Designing an antibody Fv against the phosphocarrier protein HPr

The target is bacterial HPr, with this sequence: MIKTQIKIINKLGLHARASAKFVSTAARFQSHIDVTKDSQTVNGKSIMGVMMLAANKGSELTLEIDGPDEEAMNEALVQLINNYFGEGE

The starting design is an antibody Fv: VH: QVQLVQSGAEVKKPGASVKVSCKASGYTFTDHNIHWVRQAPGQGLEWMGYINPKKGRTSYHQNFKDRVTMTRDTSISTAYMELSRLRSDDTAVYYCARWGSVTRNIPGLDIWGQGTTVTVSS VL: DIVMSQSPSSLSASVGDRVTITCKSSQSLNTLSGKRSYLAWYQQKPGKSPKLLIYWASTRASGVPDRFSGSGSGTDFTLTISSLQPEDFATYYCQQAAGGLTFGQGTKLEIK

A model of the two together, with the target as the first chain:
Amino acid sequence: MIKTQIKIINKLGLHARASAKFVSTAARFQSHIDVTKDSQTVNGKSIMGVMMLAANKGSELTLEIDGPDEEAMNEALVQLINNYFGEGE
Amino acid sequence: QVQLVQSGAEVKKPGASVKVSCKASGYTFTDHNIHWVRQAPGQGLEWMGYINPKKGRTSYHQNFKDRVTMTRDTSISTAYMELSRLRSDDTAVYYCARWGSVTRNIPGLDIWGQGTTVTVSS
Amino acid sequence: DIVMSQSPSSLSASVGDRVTITCKSSQSLNTLSGKRSYLAWYQQKPGKSPKLLIYWASTRASGVPDRFSGSGSGTDFTLTISSLQPEDFATYYCQQAAGGLTFGQGTKLEIK
């Protein structure tokens, strides 16, 4: 199991398009993922769950990833977030 | 010493179920995922799925998802794999194995049980 | 699933030989930095459980002799035994963890 703390840094935060990219990226892996913001935990493979976090720029997330490809999943999601979900800003 | 010790050999008839146990010792059981891998006679290794012993979460390979159940009892540091509706082609050695990615960041199955032979004879 | 293909399926060799086993994946197994690959090698002797030899494509597991080495990146990987010993006759498997978990079909190494 991997536990990662990461900050949302893109201008629009975890809005619909960013949430869809997060979920589609997570869905490529067989590992389970929970995403926590404050005290709210959601399934990171659920678009509705991820959107309900309403994570704005500056929000701190905890990713809890466990499974056969947990390292690869964690790396892909960390890169996606740190690359502004491909939004340039 | 770190080890996984499995239950003994089983002989089953088609249509029955089998439940294999895997007892962990020498490490914190809840810190590592337990994977199940089987090997039919003369064949390669086939990944079946895993269980997170801390949370009880599982993920199964599609070939097994409707017939396999993986559970654990954290009070006795033991994982279980149950395969139902057995067929003759389920004859195999069944292994439990520990995933090594914790403090040492070992992305691999670093400790294996001795294997449990399950024979399904018609 | 990421398909793992090993070559050869079997080979015969003599003690002291240099042996090379190849594993190819249907997709890149590299980390984002490209410095590591999600690939492991296992040894299985007859009647025994598999033993982890190599992880991260080239890192030897604890207690593995230095005659075993792993190399490669991307989709192409190699396990090399520099001087074959009698105890090295076994079946060898590669395994990826970059997308799910899959094994190669195995390479059986027999005494000549």

Residues are numbered sequentially along each chain, not by an antibody scheme. Binder residues are marked VH or VL, and all others belong to HPr. Every structure and outcome here is a computed prediction about the interface, and none has been checked by experiment.

The starting design sits on an HPr loop and the helix that follows it. VH H35, VH W47, VH Y50 and VL L101 surround P68 in the loop, while the backbone of VL G100 hydrogen-bonds to D69. On the neighbouring strands, VH Y50 and VH N52 hydrogen-bond to D66, and VH K55 and VH R57 form salt bridges with E64 and D34, respectively. CDR-L1 lies along the helix at E71, A72, E75 and Q79. Each mutant is built from the running best, initially this design, and compared with it.

1. VH K55T, VL S33R and VL L101R come together. The lysine pairs with E64, the serine grazes E75, and the leucine rests against P68. The result is a large predicted loss, with no reliable pose. Removing a salt bridge or putting a charge against the proline could each be responsible, but their effects cannot be separated.

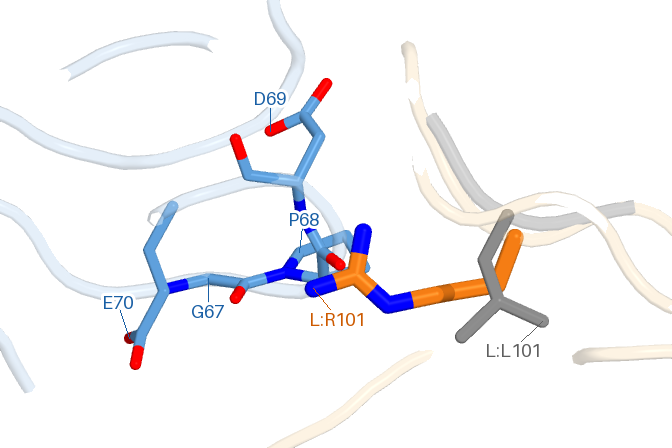
VL L101R is laid onto the earlier pose near G67, P68, D69 and E70, with the old side chain gray, the new one orange and target residues blue. Only one of the repeated predictions is pictured each time, with dashes for its possible hydrogen bonds; only those that persist from model to model count as bonds in the text.

2. VL Y38G removes a CDR-L1 tyrosine that lies against E71 and A72 and hydrogen-bonds to E75 and the E71 backbone. A large predicted loss follows, and the Fv cannot be placed with confidence. Glycine supplies neither ring nor hydroxyl, which probably leaves the helix poorly held.

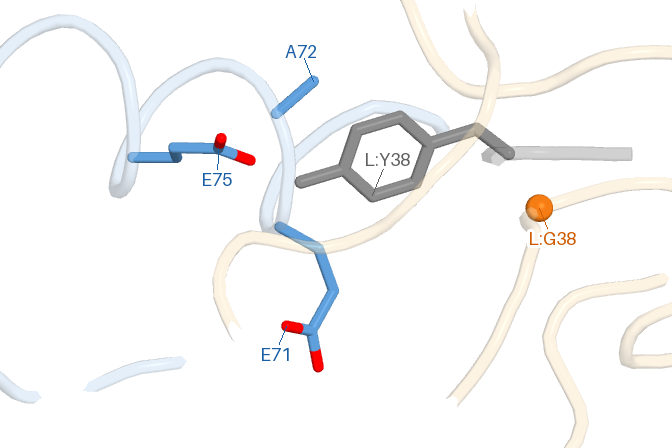
VL Y38G is shown with E71, A72 and E75.

3. VL G99I adds a branched side chain in CDR-L3, where the glycine only brushes D69. This brings a predicted gain and becomes the running best. The isoleucine makes just glancing contact with R28 and D69, so the contacts do not explain the improvement.

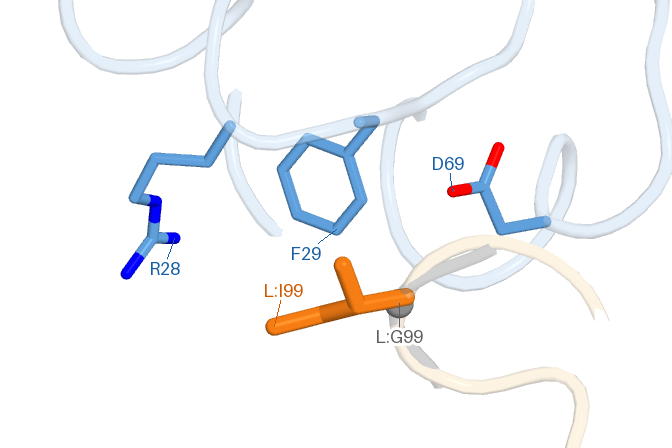
VL G99I is shown with R28, F29 and D69.

4. VL G100E replaces the next glycine, whose backbone hydrogen-bonds to D69. The predicted loss is large, and no dependable pose emerges. Repulsion from D69 may contribute, or there may simply be no room for a side chain.

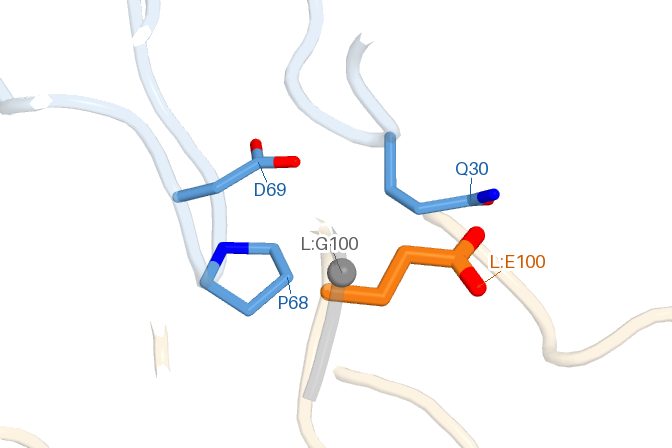
VL G100E is laid onto the earlier pose beside Q30, P68 and D69.

5. VL A97T changes a CDR-L3 alanine that lightly touches P68, D69 and A72. The mutant suffers a large predicted loss. Its placement is uncertain, but threonine branches close to the backbone, and that shape may fit poorly here.

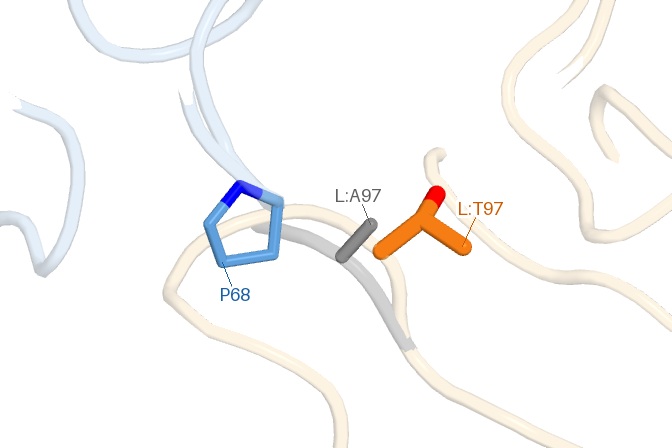
VL A97T is laid onto the earlier pose beside P68.

6. VL G100H puts an imidazole ring on the residue whose backbone bonds to D69. It gives a large predicted loss and no trustworthy pose. Histidine is mostly neutral, so crowding or a need for glycine's backbone freedom explains this position better than charge does.

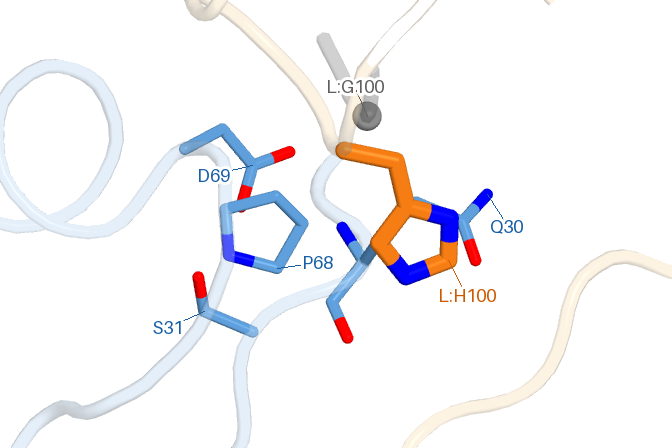
VL G100H is laid onto the earlier pose beside Q30, S31, P68 and D69.

7. VL T31V, VL S33D and VL A97S are combined. The threonine sits against E75, the serine skims it, and the alanine lies at the edge of P68, D69 and A72. Together they produce a large predicted loss, leaving the pose unresolved. An aspartate near E75 could be repelled, though no single substitution can be blamed.

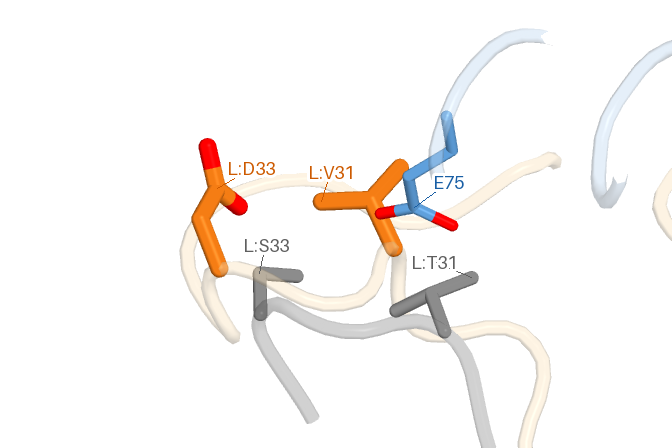
VL T31V and VL S33D are shown with E75.

8. VL Y38L puts an aliphatic side chain in place of the tyrosine that covers E71 and A72 and hydrogen-bonds to E75. The outcome is a predicted loss. Leucine reaches only E71, and the pose shifts: VH H35 and VH W47 leave P68, and VH Y50 loses its bond to the D66 backbone. VH V102 now meets K3, while VH K54 pairs with E64 but also approaches the like-charged K3. Hydrophobic bulk seems to replace only part of what tyrosine provides.

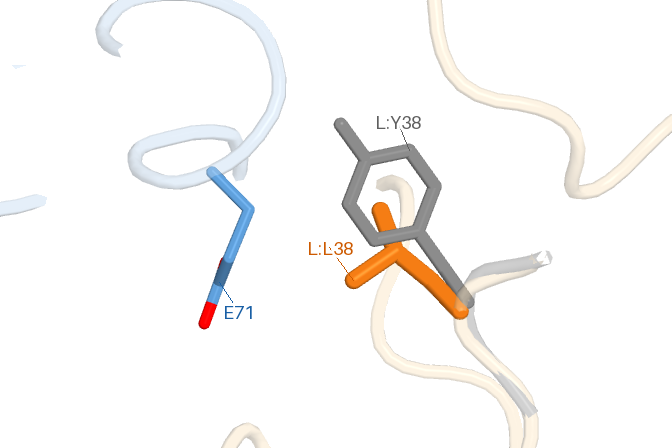
VL Y38L is shown with E71, with the old binder laid onto the new pose.

9. VL A97N introduces an amide where alanine makes marginal contact with P68, D69 and A72. The predicted gain is large, and this mutant becomes the running best. The asparagine hydrogen-bonds to the P68 backbone. Elsewhere, VH W47 moves from P68 to Q30, VH S59 bonds to Q30, and VL W56 meets E71, while VH Y50 gives up its packing and side-chain bond with D66. Asparagine branches farther out than threonine and probably reaches a carbonyl that threonine cannot use.

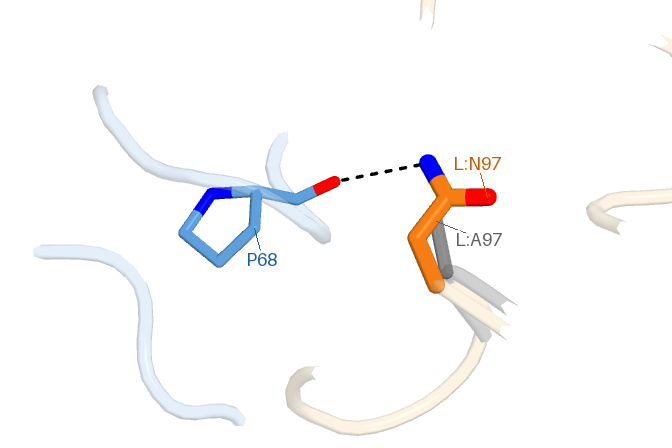
VL A97N is shown with P68.

10. VL G100K places a positive charge at the glycine whose backbone bonds to D69. A large predicted loss results, without a credible pose. Acidic, mostly neutral and basic side chains have now fared alike, which suggests that geometry governs this position.

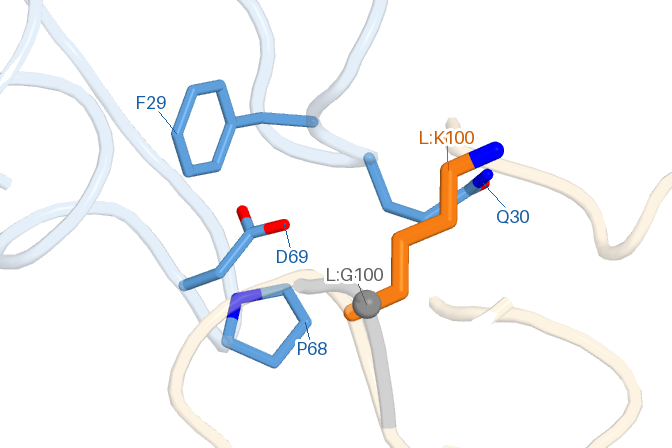
VL G100K is laid onto the earlier pose beside F29, Q30, P68 and D69.

11. VH W99I exchanges a CDR-H3 tryptophan that lies against P68 in the running best. This causes a large predicted loss. Isoleucine makes no lasting contact with HPr, although VH W47 regains P68 and VH Y50 again rests on D66. Aromatic faces pair well with proline rings, and isoleucine is probably too short to fill that role.

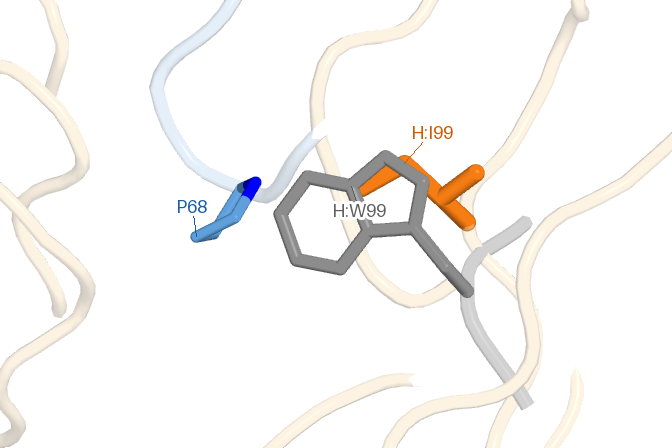
VH W99I is shown with P68.

12. VL I99S shrinks the isoleucine, which by now leans on R28 and F29. The prediction is essentially unchanged, so the running best keeps isoleucine. Serine hydrogen-bonds to the R28 backbone, perhaps offsetting the lost packing.

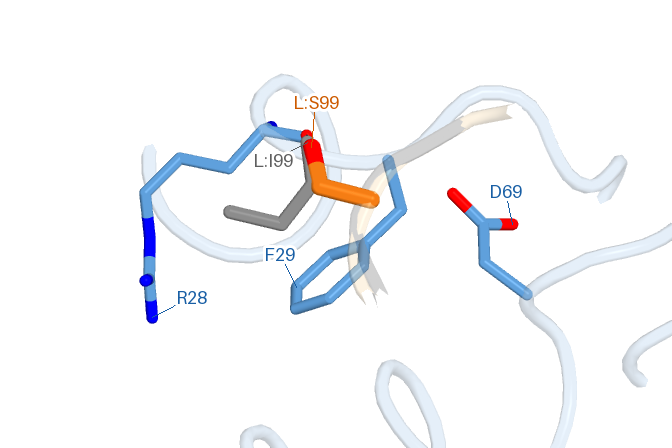
VL I99S is shown with R28, F29 and D69.

13. VL N97S, VL I99T and VL G100I alter residues that respectively bond to the P68 backbone, lean on R28 and F29, and bond to D69. The combination shows a large predicted loss and has no settled pose. Replacing the glycine is a likely cause, given the earlier mutants, but shortening the asparagine may matter too.

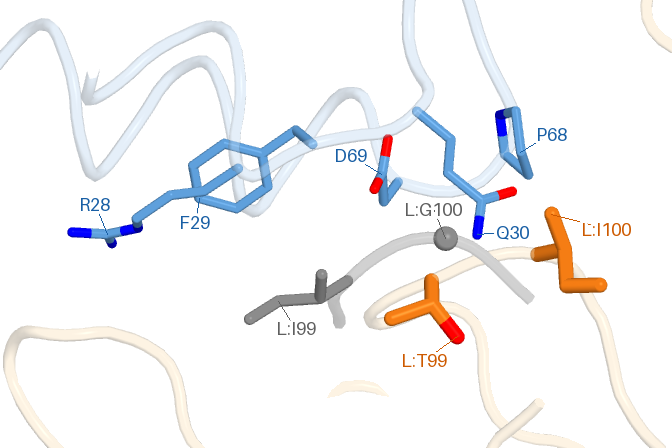
VL I99T and VL G100I are shown with R28, F29, Q30, P68 and D69.

14. VH R57Q neutralizes a CDR-H2 arginine that lies against H32 and forms a salt bridge with D34. The change carries a large predicted loss. Glutamine keeps the H32 contact and VH W47 regains P68, but the salt bridge is gone. Positive charge appears valuable beside these acidic strands.

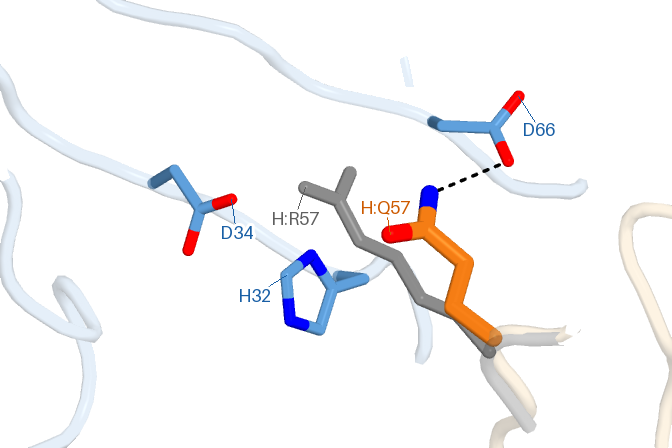
VH R57Q is shown with H32, D34 and D66.

15. VH T58S, VH G108L and VL R36K fall in CDR-H2, CDR-H3 and CDR-L1, at residues with no persistent HPr contact. They yield a predicted gain and are carried forward. The new residues make no steady contact either, yet VH W47 returns to P68 and the VH Y60 backbone bonds to Q30. Meanwhile VH R57 loses its salt bridge with D34, VL Y38 a bond to the A72 backbone, and VL I99 its contact with F29. The benefit is presumably indirect and cannot be assigned to any one substitution.

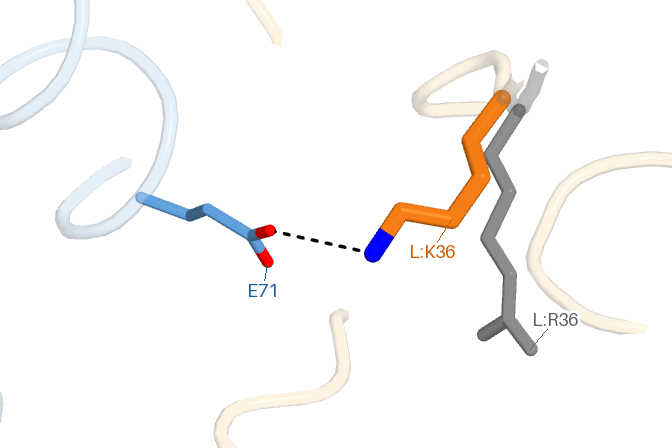
VL R36K is shown with E71.

This last mutant is the best overall, a large predicted gain over the start, and its sequence is: VH: QVQLVQSGAEVKKPGASVKVSCKASGYTFTDHNIHWVRQAPGQGLEWMGYINPKKGRSSYHQNFKDRVTMTRDTSISTAYMELSRLRSDDTAVYYCARWGSVTRNIPLLDIWGQGTTVTVSS VL: DIVMSQSPSSLSASVGDRVTITCKSSQSLNTLSGKKSYLAWYQQKPGKSPKLLIYWASTRASGVPDRFSGSGSGTDFTLTISSLQPEDFATYYCQQNAIGLTFGQGTKLEIK

It carries VH T58S, VH G108L, VL R36K, VL A97N and VL G99I. Its interface is confidently predicted, with VH R57 now forming a salt bridge to D66.

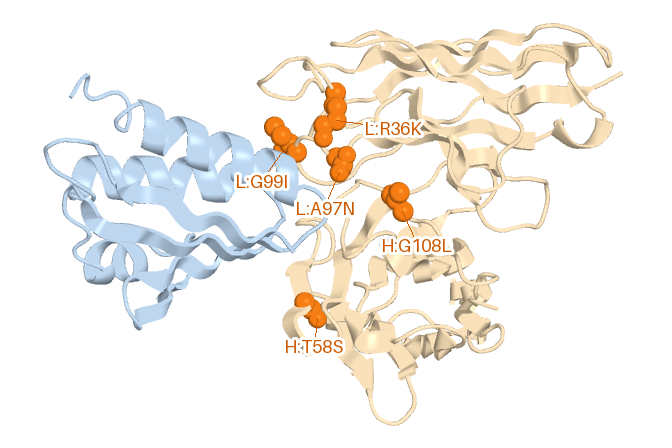
The final complex is shown with HPr pale blue, the Fv pale orange and the side chains that differ from the start as orange spheres.

The predictions favor a binder that encloses P68 with aromatic and hydrophobic side chains: VH H35, VH W47, VH Y50, VH W99 and VL L101. They also favor asparagine at VL 97 to bond with the P68 backbone, and glycine at VL 100 to bring the binder's backbone up to D69. On the helix, the preferred residue at VL 38 is tyrosine, with VL L32 alongside. On the strands, arginine at VH 57 suits the aspartates, while VH N33 and VH N52 bond to D66, and nearby VH S59 and VH Y60 hold Q30. VL 99 is more tolerant, accepting isoleucine or serine. The predictions argue against adding a side chain at VL 100, placing threonine at VL 97, removing the rings of VL Y38 or VH W99, and neutralizing VH R57.